# Nanobody design against an Acholeplasmataceae transcriptional repressor

Target, a transcriptional repressor from Acholeplasmataceae (possibly a single domain): MSARNTNQKQIVYEALLEHKDHPTSLEIYQGLKKRGEKIGKTTVYRILNNLVQEEKICRINTFNNVSHYDYVLDGHIHFICEKCNKIIDLENTKYLQDALKEMHINHNNLLIYGICADCKGDKEESLF

Starting nanobody, numbered sequentially along the chain: EVQLVESGGGLVQAGGSLRLSCVASGIIVSKNAMAWYRQPPGNERDWVATIAGDRTKYADSVKGRFTVSRDNAKNTLYLQMNSLEPEDTATYYCWDDFNDIWGQGTLVTVSS

Co-folded model of the target and the binder:
């Protein structure tokens, strides 16, 4: 294992942590380029895949076939809007964690799909 | 090579406060997602708090009472624990996400 490969892995991981949202692979790459890092796009994508495989970050797929990424937080849930693809962080309560464990459901990345309040509020639908 | 060493545990009465420290070597705490976990006697390890970049998150059971922070100059992660309850009795561990490394833990006992 070369020192260069280890260094690039940490650099990509740090780039993800500096985002306040759920960046795409391209956004992570573009941020690294702006910082003057000499790392290729294919290498960034490969490193992101490896970090997901190692469960150090999670991948969030939206309905427009774009992958987003976030750090791993035990009990962390992501909501994805089916209409606008907005990603919202939700707390994975102990109640939900205990329920999943009791059902013997193995999970690394819990996702909830639905229609966000903004998208729902634009219809003649409920005021709830 | 990577080591995390927790300290600051002890016996405290309910309503009291403690500050736990996690001194790191072989990593830079500001460049990793770091977390505190706790293991109550006879129970599984539970997540307590995470700090990643500028973001912090807390388990519902500790929200408003515990604060995670770090001192980059000392390469140290902290957990400030206030308004302690007997249910907070546990061995507390710090964790480094990138390397998947745990400390050996520090025992906190909260008496009623």
């Amino acid at each position: 294992m070369s020192a260069r490969n280890t260094n690039q892995k940490q650099i990509v991981y740090e780039a993800l942590l500096e985002h306040k949202d759920h960046p795409t692979s391209l956004e992570i790459y573009q941020g690294l380029k702006k910082r003057g890092e000499k790392i290729g796009k294919t290498t960034v994508y490969r490193i992101l895949n490896n970090l997901v495989q190692e469960e150090k970050i999670c991948r969030i797929n939206t309905f427009n076939n774009v992958s987003h990424y976030d750090y791993v937080l035990d009990g962390h849930i992501h909501f994805i809007c089916e209409k606008c693809n907005k990603i919202i962080d939700l707390e994975n309560t102990k109640y939900l964690q205990d329920a999943l464990k009791e059902m013997h459901i193995n999970h690394n990345n819990l996702l909830i799909y639905g229609i966000c309040a903004d998208c729902k509020g634009d219809k003649e639908e409920s005021l709830f | 090579e990577v080591q995390l060493v927790e300290s600051g545990g002890g016996l405290v009465q309910a309503g009291g406060s403690l500050r736990l420290s996690c001194v790191a070597s072989g990593i830079i705490v500001s460049k990793n997602a770091m977390a505190w976990y706790r293991q109550p006697p006879g129970n599984e390890r539970d997540w307590v708090a995470t700090i990643a970049g500028d973001r912090t998150k807390y388990a519902d059971s500790v929200k408003g009472r515990f604060t995670v922070s770090r001192d980059n100059a000392k390469n140290t992660l902290y957990l400030q624990m206030n308004s302690l309850e007997p249910e907070d009795t546990a061995t507390y561990y710090c964790w480094d996400d990138f390397n998947d490394i745990w400390g050996q833990g520090t025992l906190v006992t909260v008496s009623s």

All structures and outcomes here were computed, and none was measured in an assay.

## 1. Arg55Asn and Phe98Val

For Arg55Asn with Phe98Val, the model predicted severely impaired binding. In the binder's CDR2, Arg55 had formed a salt bridge with target Asp70 and rested against Tyr71. In CDR3, Phe98 had lain against target Lys9, Gln10 and Tyr13, with its backbone hydrogen-bonded to Lys56. The variant could not be placed reliably, so its contacts were unknown, and neither replacement could be blamed alone. The starting sequence remained the working design.

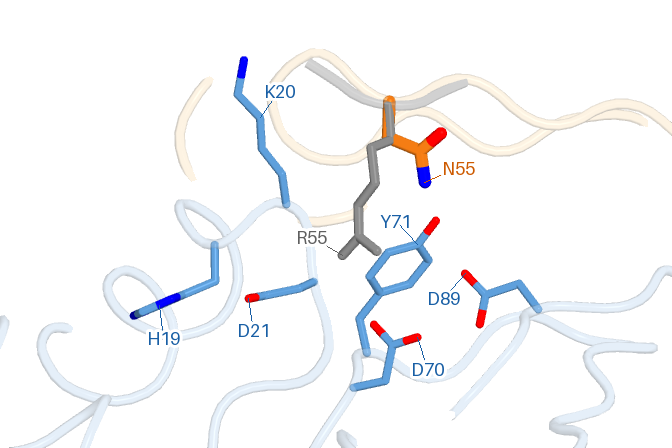
Arg55Asn laid onto the earlier design's pose near target Asp70, Tyr71 and Asp89, with the old side chain gray, the new one orange and target residues blue. Here and below, any dashes link polar atoms that lie close in one sampled model; the text counts only contacts that most of the models share.

## 2. Thr50Gln

In this binder, Thr50Gln left predicted binding about the same. The CDR2 threonine had leaned on target loop residues Tyr71 and Leu73, and glutamine did likewise. Its longer side chain found no hydrogen-bond partner on the target, and the replacement was not kept.

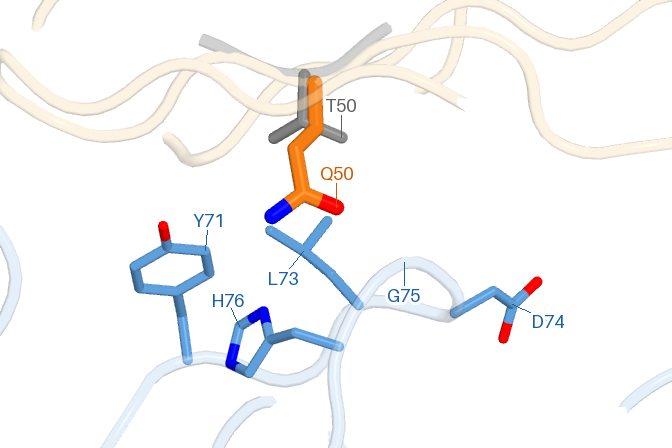
Thr50Gln beside target Tyr71 and Leu73.

## 3. Lys31Arg

Per the model, Lys31Arg probably boosted affinity. The CDR1 lysine had lain against Glu14 on a target helix, while its backbone hydrogen-bonded to Gln10. Arginine preserved these contacts and added a salt bridge with Glu14. The charge was unchanged, so the gain likely came from the longer reach and broad guanidinium group, which pairs well with a carboxylate. This variant became the working design.

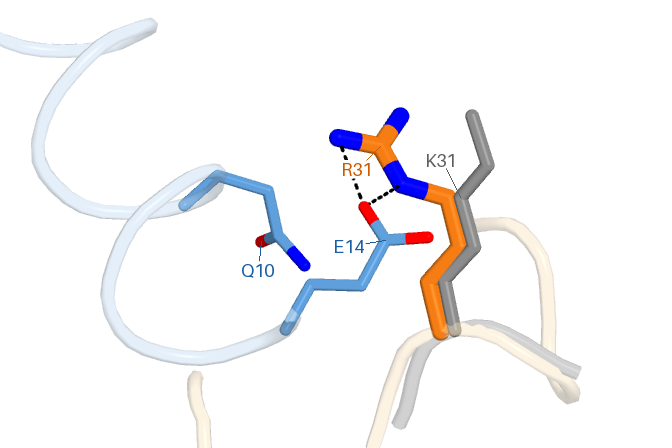
Lys31Arg with target Gln10 and Glu14.

## 4. Arg55Lys

Put simply, Arg55Lys made the binder stick less tightly in the model. In the working design, Arg55 formed salt bridges with target Asp70 and Asp89 and contacted Tyr71. Lysine held on to Asp70 and Tyr71 and touched Lys20, but lost Asp89. Positive charge alone seemed insufficient, perhaps because an amine cannot engage as many partners at once as a guanidinium group. Arg55 stayed.

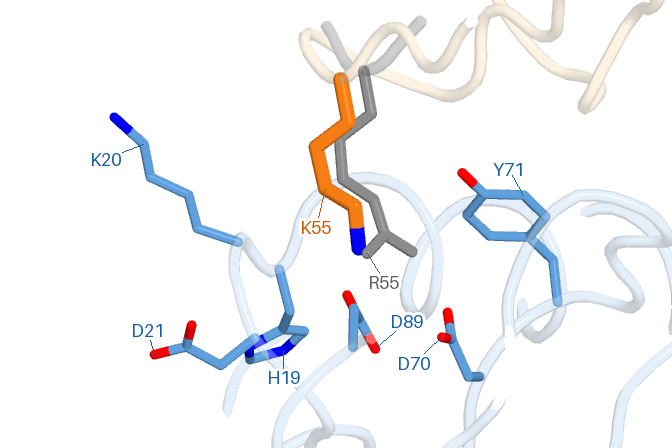
Arg55Lys among target Lys20, Asp70, Tyr71 and Asp89.

## 5. Phe98Tyr

With Phe98Tyr, expected affinity decreased. Tyrosine retained the CDR3 phenylalanine's contacts with target Gln10 and Tyr13 and the backbone hydrogen bond to Lys56, but it leaned on Lys56 instead of Lys9. Its hydroxyl gained no hydrogen bond to the target, suggesting that this spot preferred a plain nonpolar ring. The replacement was dropped.

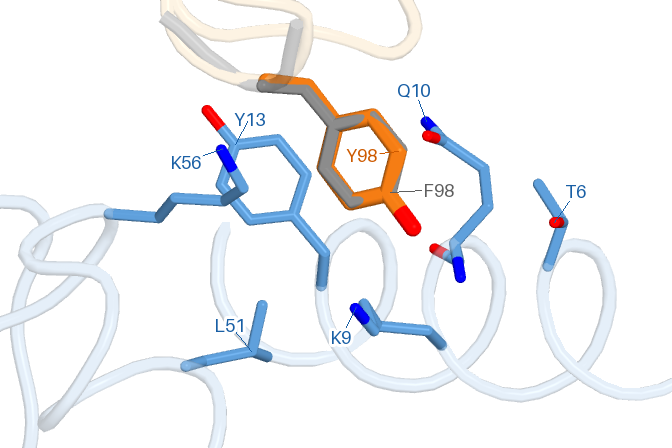
Phe98Tyr with target Lys9, Gln10, Tyr13 and Lys56.

## 6. Lys57Met

The model's output for Lys57Met was impaired binding. The CDR2 lysine had rested on target Leu73, whereas methionine lay against Gly75 and His76. Leaving Leu73 or losing a positive charge near the target's acidic residues may have mattered, although the lysine had no salt bridge in this working design. Lys57 was retained.

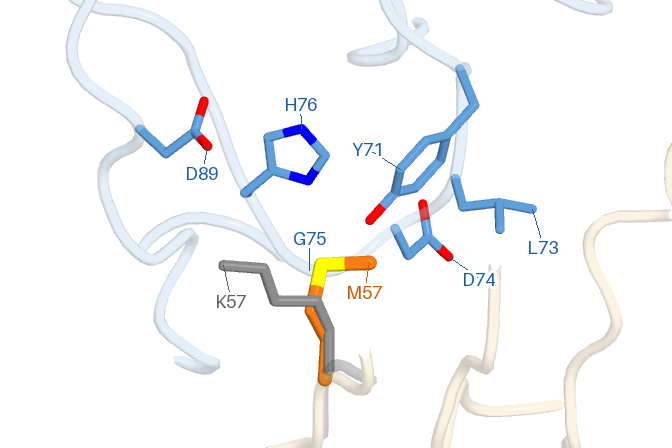
Lys57Met near target Leu73, Gly75 and His76.

## 7. Arg31Pro and Lys57Tyr

In this binder, Arg31Pro with Lys57Tyr sharply reduced predicted binding. Arg31 had engaged target Gln10 and Glu14, and Lys57 had touched Leu73, but the variant yielded no trustworthy complex for comparison. Proline cannot form the Glu14 salt bridge and restricts the backbone, while tyrosine puts a bulky neutral ring in place of a flexible cation. Either could have contributed, and both were discarded.

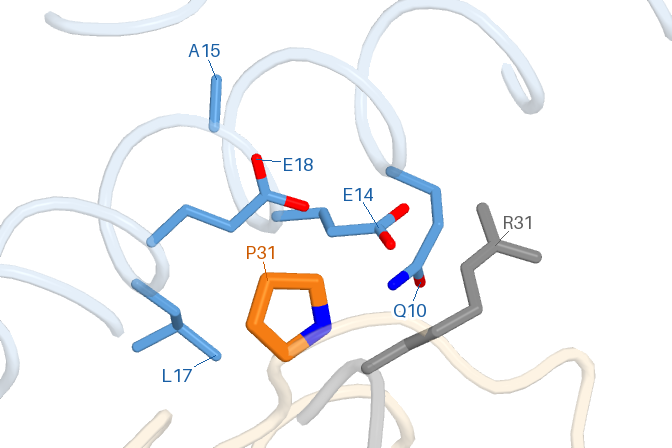
Arg31Pro laid onto the earlier design's pose near target Gln10 and Glu14.

## 8. Arg55Glu

Per the model, Arg55Glu probably lowered affinity by a wide margin. Glutamate hydrogen-bonded to target Tyr71, but it forfeited arginine's salt bridges with Asp70 and Asp89 and put a negative charge close to Asp89. Repulsion plausibly added to the cost of the lost pairing.

Elsewhere, binder Ala33 met target Tyr71, and binder Trp95 and Asp97 met target Val72, while Arg31 lost its backbone hydrogen bond to target Gln10. The working design was unchanged.

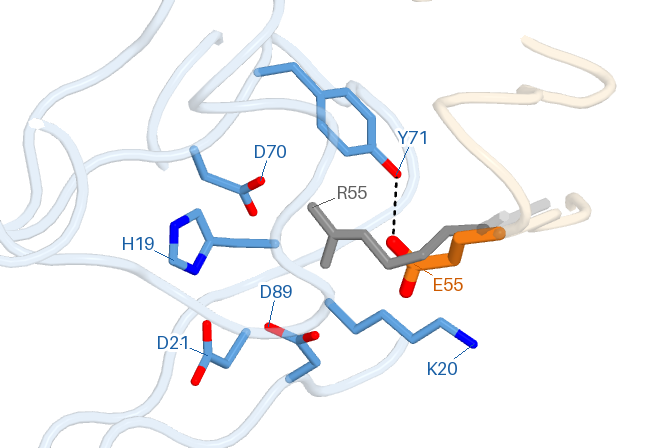
Arg55Glu with target Asp70, Tyr71 and Asp89.

## 9. Arg55Ser and Asn99Tyr

Together, Arg55Ser and Asn99Tyr made the modelled binder stick far less tightly. The short serine had no lasting contact where arginine had reached target Asp70, Tyr71 and Asp89. In CDR3, Asn99 had only grazed target Lys56, and tyrosine instead hydrogen-bonded to Gln10.

Binder Ala33 gained contact with target Tyr71, but Arg31 lost its backbone hydrogen bond to target Gln10 and its salt bridge with Glu14. The result fitted the earlier losses at position 55, though the tyrosine's share was unknown. Neither replacement was kept.

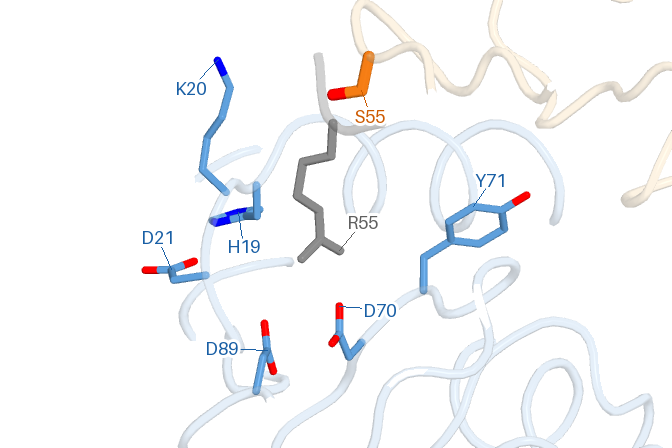
Arg55Ser near target Asp70, Tyr71 and Asp89.

## 10. Phe98Lys

With Phe98Lys, expected affinity fell steeply. The variant had no dependable predicted position on the target, so any explanation rested on the old contacts. Lysine removed the ring that had fitted against target Lys9, Gln10 and Tyr13, and it would have brought positive charge near Lys9 and Lys56. Phe98 stayed.

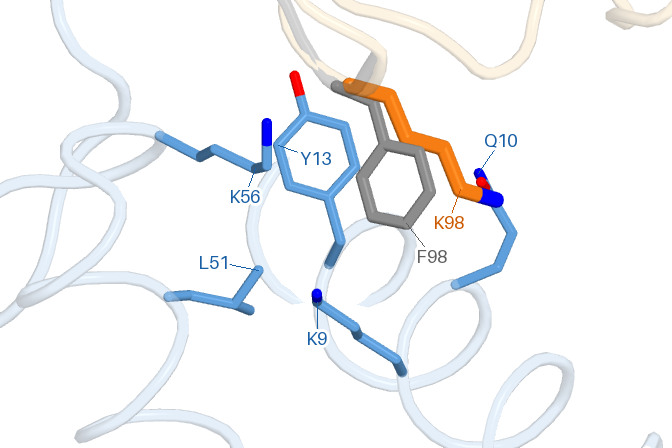
Phe98Lys laid onto the earlier design's pose near target Lys9, Gln10, Tyr13 and Lys56.

## 11. Arg31Tyr

For Arg31Tyr, the model predicted impaired binding. Tyrosine still lay against target Glu14, but arginine's salt bridge and the backbone hydrogen bond to Gln10 were gone. As with the original lysine, touching Glu14 appeared to be worth less than pairing with its charge. The working design kept Arg31.

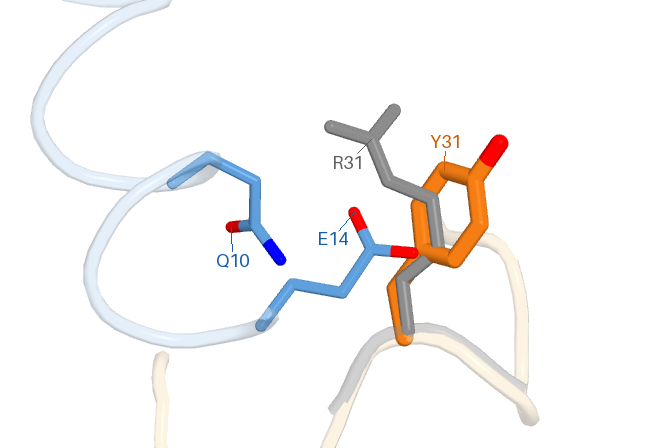
Arg31Tyr beside target Gln10 and Glu14.

## 12. Asp97Glu

In this binder, Asp97Glu greatly reduced computed binding. The CDR3 aspartate had hydrogen-bonded to target Tyr13. Glutamate did so too, and it also touched Val72 and hydrogen-bonded to that residue's backbone. These added contacts did not explain the loss, though the longer acidic side chain may have been hard to accommodate. It was not adopted.

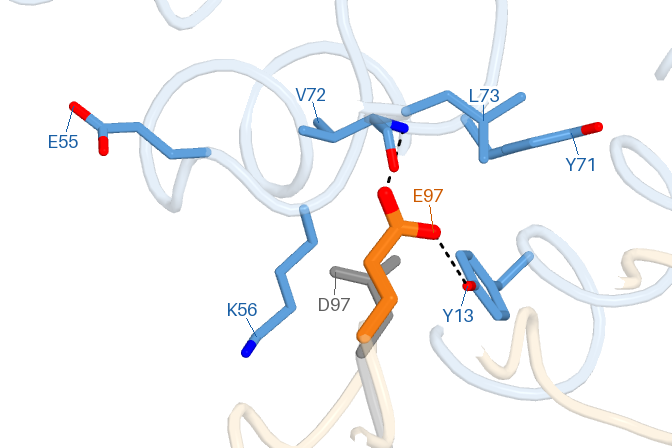
Asp97Glu with target Tyr13 and Val72.

## 13. Gly53Ser and Asp97Asn

Per the model, Gly53Ser with Asp97Asn probably raised affinity. In CDR2, Gly53 had brushed target Leu17, and serine only brushed Leu17 and Glu18. Asn97 preserved aspartate's hydrogen bond to target Tyr13, settled against that residue and added a hydrogen bond to the Lys56 backbone. Meanwhile, binder Arg55 lost its salt bridge with target Asp70.

Asparagine is about the size of aspartate but is neutral and can donate hydrogen bonds, which may have suited the nearby backbone. Neither replacement was tested alone, so the gain belonged to the pair. Both entered the working design.

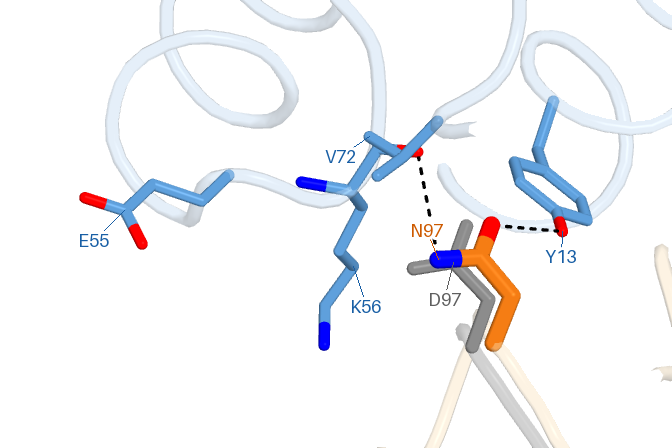
Asp97Asn with target Tyr13 and Lys56.

## 14. Thr50Gln

This time, Thr50Gln made the binder stick more tightly in the model. In the current working design, Thr50 only skimmed target Tyr71, whereas glutamine reached Leu73. Binder Ala33 and framework Trp47 also closed on Leu73, and framework Tyr37 traded its hydrogen bond to target Asp74 for one to the Leu73 backbone. Binder Trp47 left target Gly75, and binder Lys57 left target His76.

A closer fit around the hydrophobic Leu73 was the likely benefit. The same replacement had made little difference in trial 2, so its value apparently depended on the changes adopted since. It was carried forward.

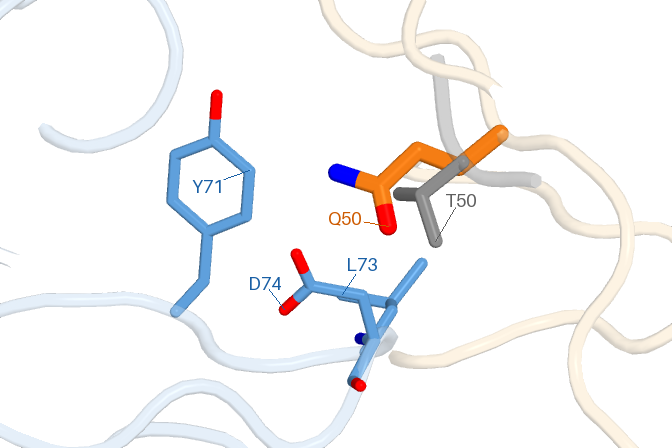
Thr50Gln near target Tyr71, Leu73 and Asp74.

## 15. Trp95Leu and Phe98Trp

With Trp95Leu and Phe98Trp, both in CDR3, expected affinity decreased. Trp95 had rested on target Leu73, which the smaller leucine scarcely reached. Trp98 maintained phenylalanine's contacts and added packing against target Leu51 and Lys56.

Binder Ala35, Tyr37 and Asp46 gained contacts with target Leu73, Asp74 and Lys94, respectively. However, CDR1 loosened: Arg31 lost its contact with target Gln10 and its Glu14 salt bridge, and Asn32 lost its hydrogen bond to Gln10. Poorer coverage of Leu73 at position 95, displacement by the larger ring at 98, or both could have been responsible. Neither replacement was kept.

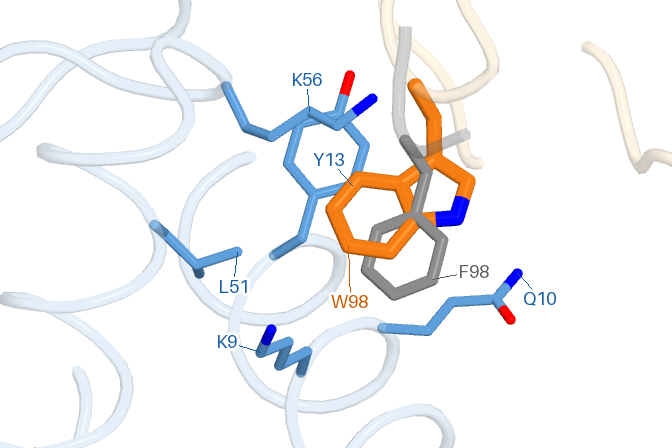
Phe98Trp among target Lys9, Gln10, Tyr13, Leu51 and Lys56.

## 16. Lys57Leu

The model's output for Lys57Leu was weaker binding. By now, Lys57 lay against target Asp74 and formed a salt bridge with it. Leucine could not pair with that charge and, like methionine earlier, lay against His76.

Binder Tyr37 and Trp47 shifted from target Leu73 toward Asp74 and Gly75, respectively, and binder Arg55 lost a hydrogen bond to the target's Leu17 backbone. The lysine may therefore have helped hold the target loop in place. It was retained.

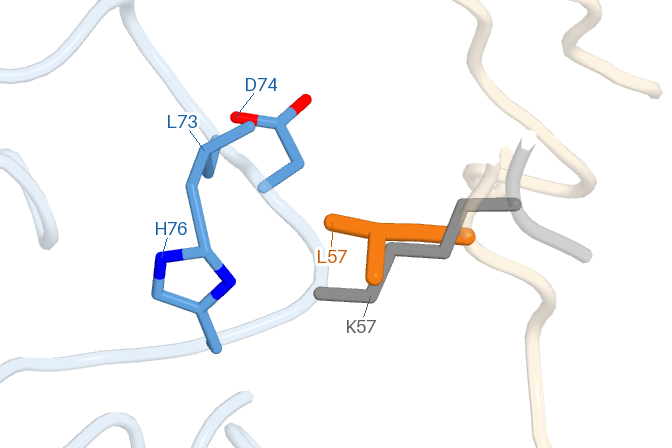
Lys57Leu near target Leu73, Asp74 and His76.

## Final design

The best design came from trial 14 and carried Lys31Arg, Thr50Gln, Gly53Ser and Asp97Asn. It was predicted to bind far better than the starting nanobody, with a confidently modelled interface.

Final sequence: EVQLVESGGGLVQAGGSLRLSCVASGIIVSRNAMAWYRQPPGNERDWVAQIASDRTKYADSVKGRFTVSRDNAKNTLYLQMNSLEPEDTATYYCWDNFNDIWGQGTLVTVSS

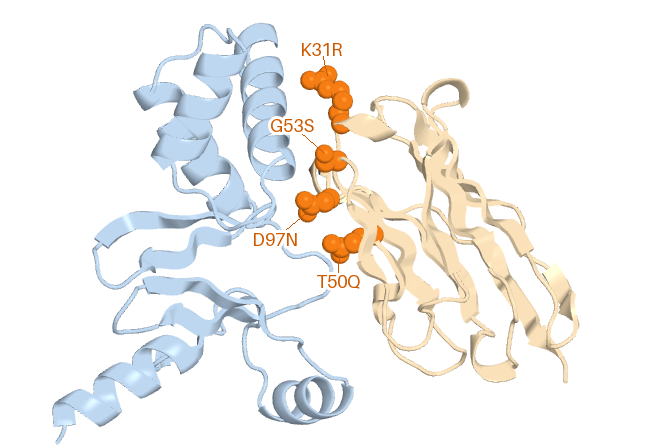
The whole final complex, with the target pale blue, the binder pale orange and the side chains that differ from the start as orange spheres.

## What the predictions favored

Along the target helix bearing Lys9, Gln10, Tyr13 and Glu14, the predictions favored arginine at binder position 31 to pair with Glu14, and phenylalanine at 98 to cover the other residues. Binder Asn32 and the Ala33 backbone supplied hydrogen bonds to target Gln10 and Tyr13. At binder position 97, a short neutral amide suited target Tyr13, though it was tested only alongside Ser53.

On the target's loops, the predictions favored surrounding Leu73 with binder Ala33, Trp47, Gln50, Trp95 and Asn97, while Tyr37 hydrogen-bonded to its backbone. Lysine was preferred at binder position 57, where it ultimately paired with target Asp74. Binder position 55 favored arginine, whose partners shifted from target Asp70 and Asp89 to the backbone of Leu17, Glu18 and His19, suggesting that its reach and hydrogen-bond donors mattered as well as its charge.

The predictions argued against replacing Arg55, especially with an acid, and against neutral side chains at 31 or 57, a longer acid at 97, and a hydroxyl or positive charge at 98. Extra contacts alone were a poor guide, as several variants gained them and still lost predicted affinity.